The starting design was a 72-residue minibinder against a Chloroflexota protein containing the iron-sulphur cluster binding domain of the dihydroorotate dehydrogenase electron transfer subunit. All structures and binding effects described here were computed, not measured.

Target sequence: MKETEAIIERIRRINSEYQHLELAVDSSLARVKPGQSILARLTASYDPYLREQWWPVGVASGKMIVERPGSERYEPGQIINVIGLVGQPFLFRRTLRNVLLVAYNSMPIPLLLTIPWLLGNNISVTLVLIGEATKYNTQHLPPEVEIVHGDEEINWPNQVMTVGWADQVFAVVARDDEGVRFAKLLERFKERRADVPSNYLFGVFQPTMTCAAGACHACMLQVREGLNLICTDGPAFDLTQVILK

Starting design: QNYYINEDPGMLPLLILAQRLAEEIIRGRPKETVIVAKKTLAALKEIQKDLPDNEFLKFMIQFQEDNIKKYQ

Folding the sequences together gives this model.
């Protein structure tokens, strides 16, 4: 975990809703993996201003690419104060072939870095967008990613086949009442598979980050083996091991 | 039930102290770390008056007491 400065080198408008910031970062941050993030603020914002969690969506030529709302104002040359990397890399199986990404009433941004990593390793990817997530414009995503829309009851076309096809699943849900929403998602998977084994269905938790360094213990999550910290032990947790509502 | 004390908007001062605590630890400033940890502890104890049986607050309080001891 380091405090460093990053420079906004390039800004690309992806669509009306989102922009990409290409950040020149310390070399330690350029090694970011799916599941990891940064806490970022403009350097003009001072003590004790809160940093926000920024999700990388790509790495190119040693630069970190983050996706931010298009309504936010940035300029090339701005300096960003960064604490990172936050969180653990997603734990992928060694024999991984097929990955299902699910966004249930949450934009899929925390999952997006997974896509170039998976495709670069010849792993097939399906992204399911449900509820508010169906508003996410996917035209900038690689054409190899299959995009599927689900309904409010967490159903989508050929769902039983898709769930059985996936070797691992990574999901985000709306941050309001994450426990209930992840519990509903887990129940749906149990209805579509004979079993939901360990190391298969992961929830990617999105609490408002505080210290992000394990210093305050505000991001505690109850799992079967005790308390975990989302910022240091997560953000992905096996939903069969989390104490859900 | 997952309880995120950092999701309560009335906890903004505590969130600011927590990020400042992480900054002083990362920067290697033990005197400043103790000052911030003491402020964080005082804020947590004030909140505890309204939530005396909250186990997460008890863990957070104990952790700040440990931080003060570690860095003094």
């Amino acid at each position: 975990m380091k405090e460093t400065e990053a420079i906004i080198e390039r800004i690309r408008r992806i669509n009306s809703e989102y922009q990409h910031l290409e950040l020149a970062v310390d070399s330690s941050l350029a090694r970011v993996k799916p599941g990891q993030s940064i806490l970022a603020r403009l350097t003009a914002s001072y003590d004790p201003y809160l940093r926000e969690q920024w999700w990388p969506v790509g790495v190119a030529s040693g630069k970190m690419i983050v996706e931010r709302p298009g309504s936010e104002r940035y300029e090339p040359g701005q300096i960003i104060n960064v604490i990172g990397l936050v969180g653990q890399p997603f734990l992928f199986r060694r024999t991984l072939r097929n990955v299902l990404l699910v966004a249930y009433n949450s934009m899929p941004i925390p999952l997006l870095l997974t896509i170039p990593w998976l495709l670069g390793n010849n792993i097939s990817v399906t992204l399911v967008l449900i509820g508010e997530a169906t508003k996410y414009n996917t035209q900038h995503l690689p054409p190899e990613v299959e995009i599927v829309h689900g309904d409010e009851e967490i159903n989508w076309p050929n769902q039983v086949m898709t769930v059985g096809w996936a070797d691992q699943v990574f999901a985000v849900v709306a941050r309001d009442d994450e426990g209930v929403r992840f519990a509903k998602l887990l129940e749906r998977f149990k209805e579509r598979r004979a079993d939901v084994p360990s190391n298969y269905l992961f929830g990617v938790f999105q609490p408002t980050m505080t210290c992000a360094a394990g210093a305050c213990h505000a991001c505690m999550l109850q799992v079967r083996e005790g308390l975990n910290l989302i910022c240091t032990d997560g953000p992905a947790f096996d939903l069969t091991q989390v104490i859900l509502k | 039930q997952n309880y995120y004390i950092n999701e309560d908007p009335g906890m903004l001062p505590l969130l600011i102290l927590a990020q400042r605590l992480a900054e002083e630890i990362i920067r290697g400033r033990p005197k400043e770390t103790v000052i911030v940890a003491k402020k964080t502890l005082a804020a947590l104890k004030e909140i505890q008056k309204d939530l005396p049986d909250n186990e997460f607050l008890k863990f957070m309080i104990q952790f700040q007491e440990d931080n003060i001891k570690k860095y003094q």

The binder's first helix lay across target Leu50, Arg51 and Thr210, with binder Glu23 and Arg27 forming salt bridges to target Arg51 and Glu3, respectively. Its third helix covered the target from Ala215 to Met220. In its N-terminal loop, Glu7 paired with target Arg175 and hydrogen-bonded to target Thr208.

## Trial 1: F59I

In terms of predicted binding, F59I was an improvement over the starting design. In the third helix, phenylalanine had touched target Met220 and Leu227, whereas isoleucine kept only Met220. The smaller side chain may have fitted more easily, although the contacts did not explain the gain. This variant became the incumbent.

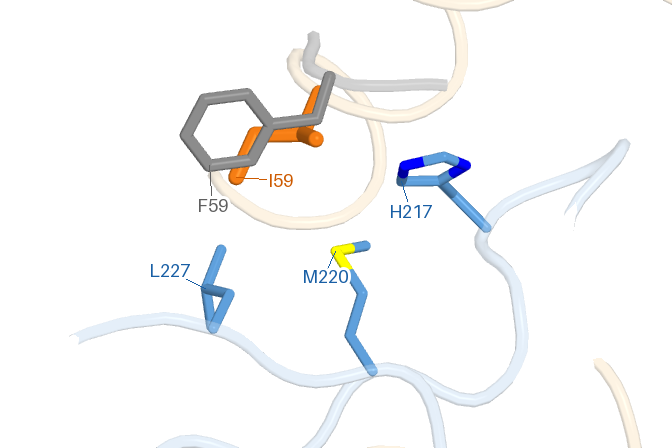
F59I near target His217, Met220 and Leu227, with the old side chain gray, the new one orange and target residues blue. Dashes in these pictures mark polar contacts in a single prediction; a bond that most other predictions lack is treated as absent in the text.

## Trial 2: Q1F and Q19F

With Q1F and Q19F introduced, predicted affinity fell sharply. Binder Gln1 had only grazed the target, but Gln19, in the first helix, had rested on target Leu50 and hydrogen-bonded to the backbone of Arg51 and Thr210. Phenylalanine cannot form those bonds, but the variant could not be placed reliably, leaving the cause uncertain.

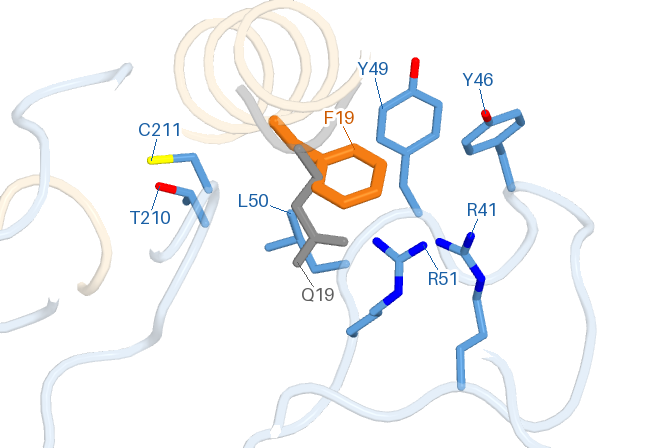
Q19F near target Leu50, Arg51 and Thr210.

## Trial 3: Y4R and A18Q

Y4R with A18Q was predicted to leave the binder better able to bind. In the binder's loop, Tyr4 had lacked a stable contact, whereas arginine hydrogen-bonded to the backbone of target Met220. Binder Gln18 kept alanine's contact with target Cys216 and added a hydrogen bond to Thr210. Either bond could have helped, and both replacements were carried forward.

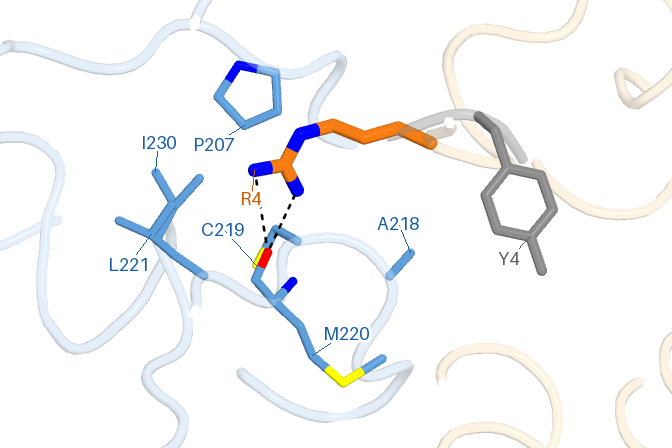
Y4R near target Pro207, Ala218 and Met220.

## Trial 4: L12I and R27K

L12I with R27K amounted to a loss for predicted binding. Binder Leu12 had sat against target Leu50, and binder Arg27 had formed a salt bridge with target Glu3. The new side chains scarcely reached those partners, suggesting that shape or reach mattered even with hydrophobicity and charge preserved. The incumbent stayed.

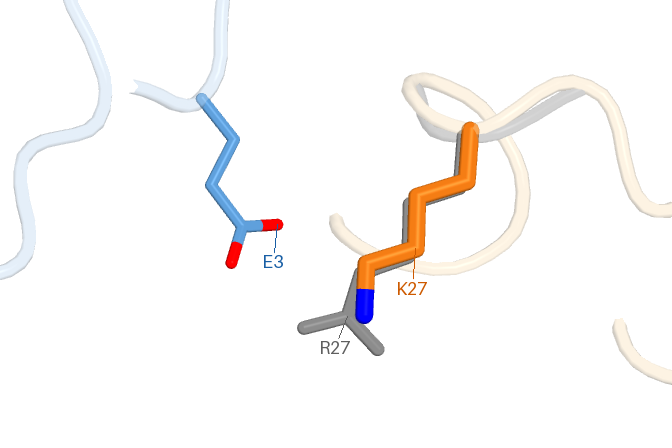
R27K beside target Glu3.

## Trial 5: I26F and R27E

With I26F and R27E, the modelled complex seemed far more loosely bound. Binder Ile26 had nestled against target Met1, Lys2 and Ile83, while phenylalanine met Met1, Ala213 and Ala215 in a shifted pose. Binder Glu27 lost the salt bridge to target Glu3. Added bulk, charge repulsion or both may have displaced the helix, and neither replacement was kept.

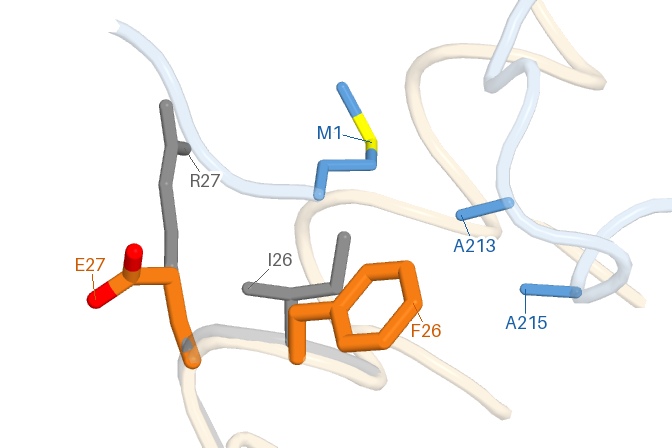
I26F and R27E with target Met1, Ala213 and Ala215, the old binder overlaid on the new pose.

## Trial 6: R4Y and Q19W

Swapping in R4Y and Q19W gave a much weaker predicted binder. Restoring binder Tyr4 removed the hydrogen bond to the backbone of target Met220. Binder Trp19 spread over target Tyr49, Leu50, Arg51 and Thr210 but gave up glutamine's hydrogen bonds to Arg51. Broader packing apparently could not offset these losses, and the incumbent stood.

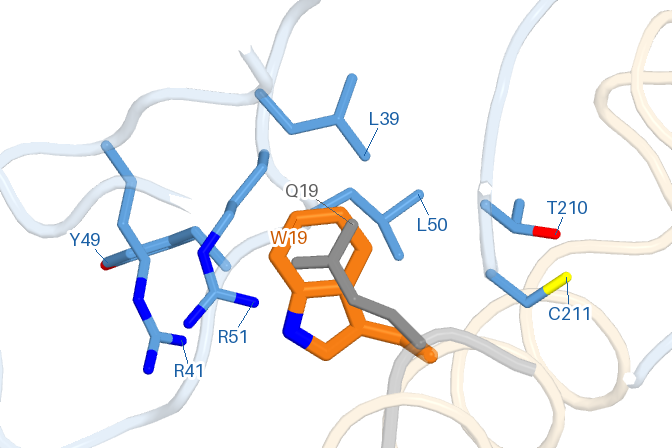
Q19W among target Tyr49, Leu50, Arg51 and Thr210.

## Trial 7: A22G and F63A

For computed binding, A22G with F63A was an advance on the incumbent. Binder Ala22 had pressed against target Cys211, which glycine only brushed. Binder Ala63 kept phenylalanine's contact with target His217 but not Ala215. Trimming these side chains may have let the helices settle around this target loop, though neither effect was isolated. Both replacements were retained.

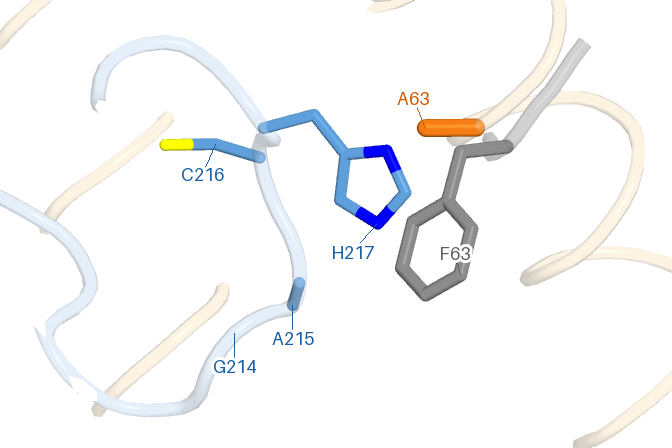
F63A beside target Ala215, Cys216 and His217.

## Trial 8: L15M and I59V

When L15M and I59V were introduced, predicted affinity held steady. Binder Met15 touched target Leu50 and Thr210, as leucine had. Binder Val59 stayed on target Met220 and exchanged Leu227 for His217. Similar hydrophobic packing plausibly accounted for the tie, and the incumbent remained.

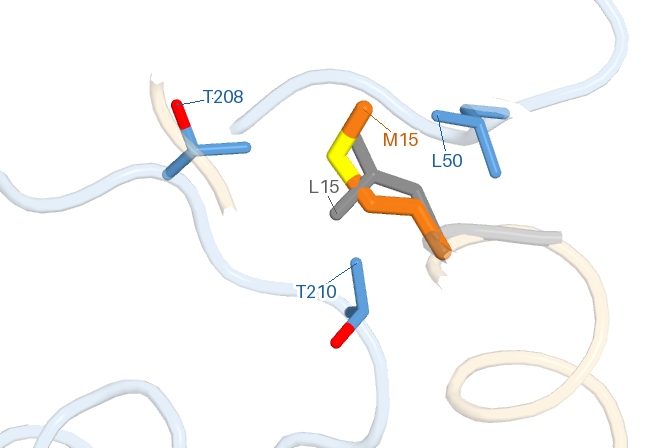
L15M near target Leu50, Thr208 and Thr210.

## Trial 9: I16E and F56A

The variant with I16E and F56A was expected to be about as able to bind as the incumbent. Binder position 16 switched from target Tyr49 to Leu50, while binder Ala56 still reached target Met220. Neither site appeared to require a large hydrophobic side chain. The pair was not adopted.

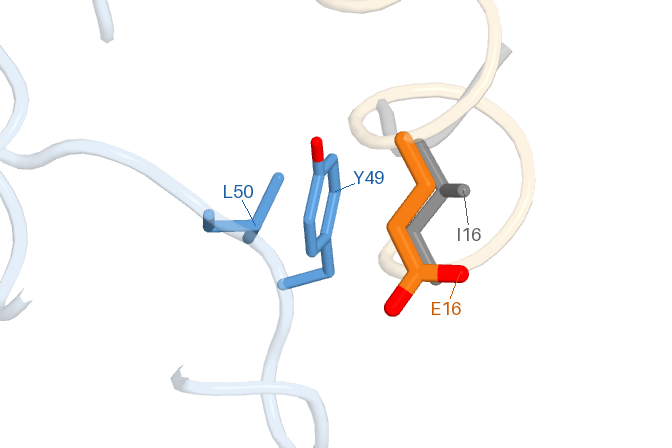
I16E beside target Tyr49 and Leu50.

## Trial 10: F56Y

F56Y was a non-event for predicted binding and was not kept. Both rings lay against target Met220 from the binder's third helix, and the added hydroxyl gained no hydrogen bond to the target.

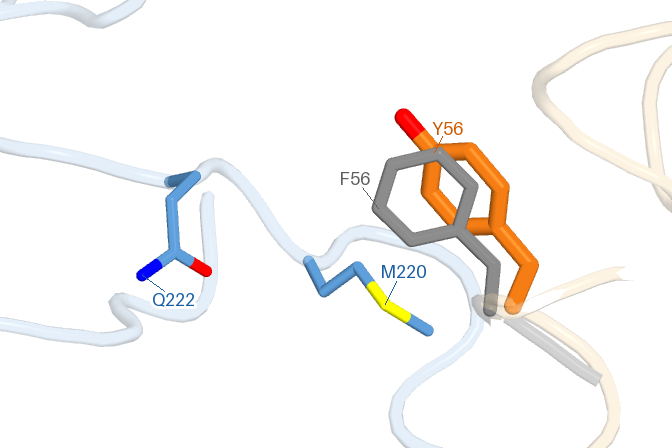
F56Y near target Met220 and Gln222.

## Trial 11: Q19M and F56I

With Q19M and F56I, the modelled complex seemed just as tightly bound. Binder Met19 traded glutamine's hydrogen bonds to the backbone of target Tyr49 and Arg51 for packing against Tyr49, while retaining Leu50. Binder Ile56 stayed on target Met220. Flexible methionine may have fitted where aromatic rings could not. The incumbent was unchanged.

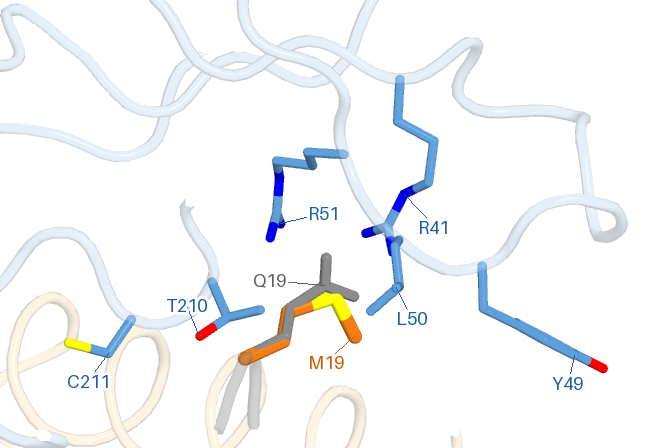
Q19M near target Tyr49, Leu50 and Arg51.

## Trial 12: L12R

With L12R swapped in, the design was predicted to bind much like the incumbent, which stayed. Arginine preserved leucine's contact with target Leu50, probably through the hydrocarbon portion of its side chain.

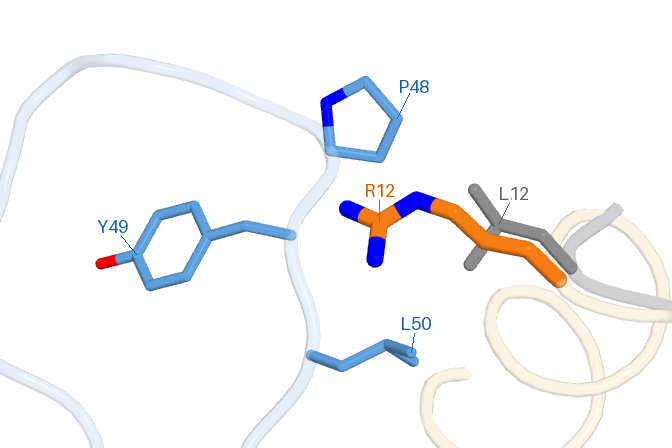
L12R near target Pro48, Tyr49 and Leu50.

## Trial 13: L21W and G22V

In terms of predicted binding, L21W with G22V was a large step backward. Binder Trp21 touched target Ala215, as leucine had, and binder Val22 pressed on target Cys211, which glycine had only skimmed. Binder Gln18 lost its hydrogen bond to target Thr210, suggesting that bulk at one or both sites disturbed the helix's seating. Both were discarded.

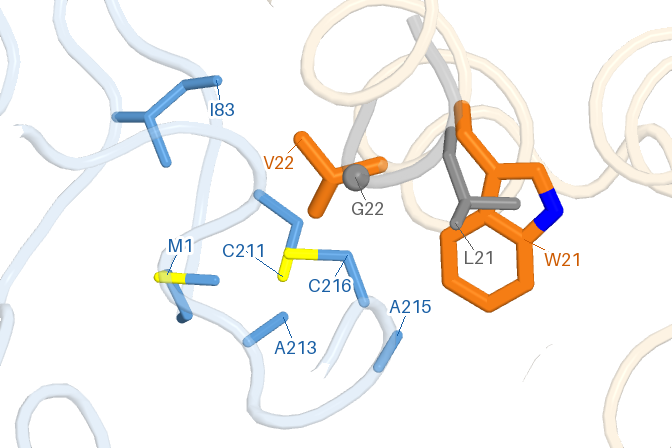
L21W and G22V near target Cys211, Ala213 and Ala215.

## Trial 14: L15M and I59E

With L15M and I59E in place, predicted affinity rose. Binder Glu59 retained isoleucine's contacts with target Met220 and Leu227 and added packing and a hydrogen bond to His217. Binder Met15 reproduced leucine's contacts, so the carboxylate's pairing with histidine was the likelier cause. Both replacements entered the incumbent.

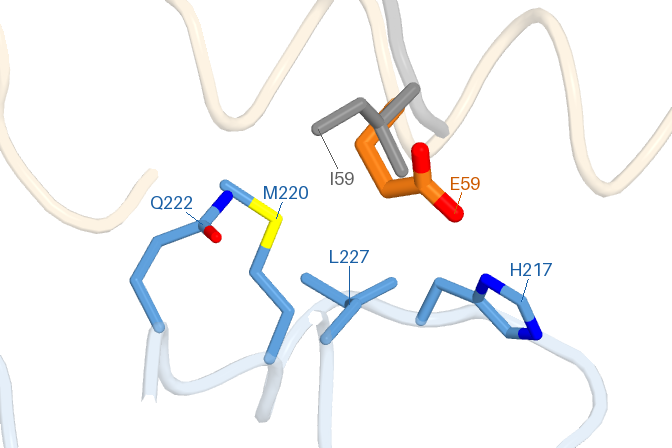
I59E near target His217, Met220 and Leu227.

## Trial 15: Q64M

Q64M was predicted to leave the binder equally able to bind. In the third helix, it exchanged a hydrogen bond to the backbone of target Ala215 for packing against Cys216, apparently an even trade. Glutamine was retained.

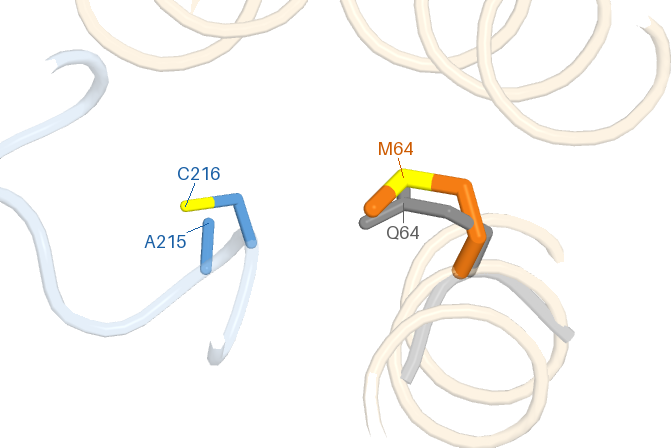
Q64M beside target Ala215 and Cys216.

## Trial 16: M15L

M15L made no real difference to predicted binding, and the incumbent kept methionine. Either side chain covered target Leu50 and Thr210. This reversal pointed to I59E as the source of the gain in trial 14.

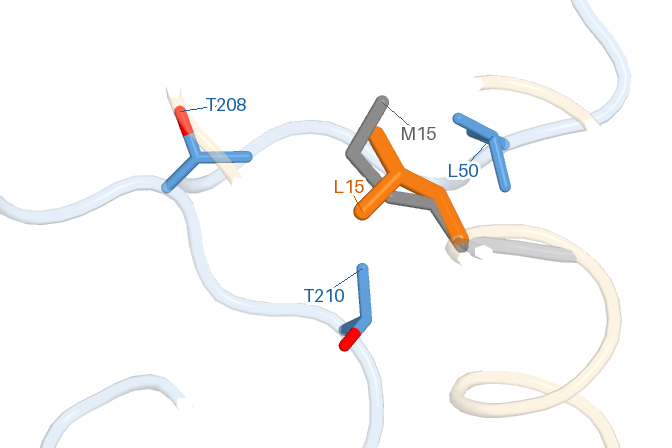
M15L near target Leu50, Thr208 and Thr210.

## The resulting design and the target's preferences

The best design came from trial 14 and carried Y4R, L15M, A18Q, A22G, F59E and F63A. Its predicted binding ranked far above the start's, with a confidently modelled interface.

Final design: QNYRINEDPGMLPLMILQQRLGEEIIRGRPKETVIVAKKTLAALKEIQKDLPDNEFLKEMIQAQEDNIKKYQ

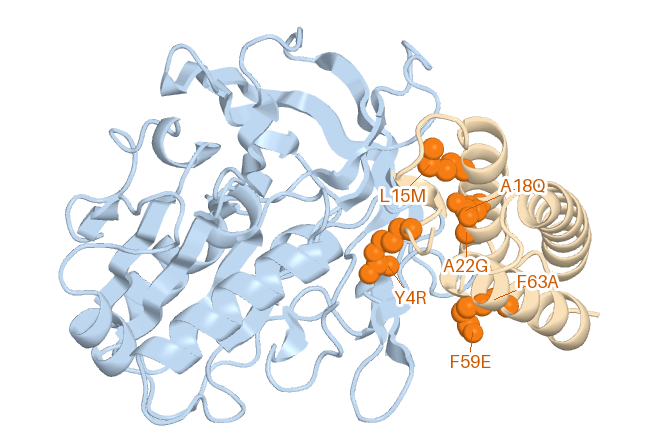
The final complex, with the target pale blue, the binder pale orange and side chains differing from the start as orange spheres.

The predictions favored polar binder side chains along the target segment from Thr208 to Met220: Arg4 reaching its backbone, Gln18 meeting Thr210 and Glu59 meeting His217. They also favored small residues at binder positions 22 and 63. The gains at 4 and 18, like those at 22 and 63, were seen only jointly.

Around target Leu50, leucine or methionine served at binder position 15, glutamine or methionine at 19, and leucine or arginine at 12. Binder Ile26 and Arg27 were best left against the target's N-terminus, while positions 16, 56 and 64 tolerated the replacements tried. Binder Glu7 and Glu23 supplied salt bridges but were never varied.

The predictions disfavored designs with aromatic rings at binder position 19, added bulk at 21 and 22, or Arg27 replaced alongside L12I or I26F, although each of these cautions rested on paired replacements.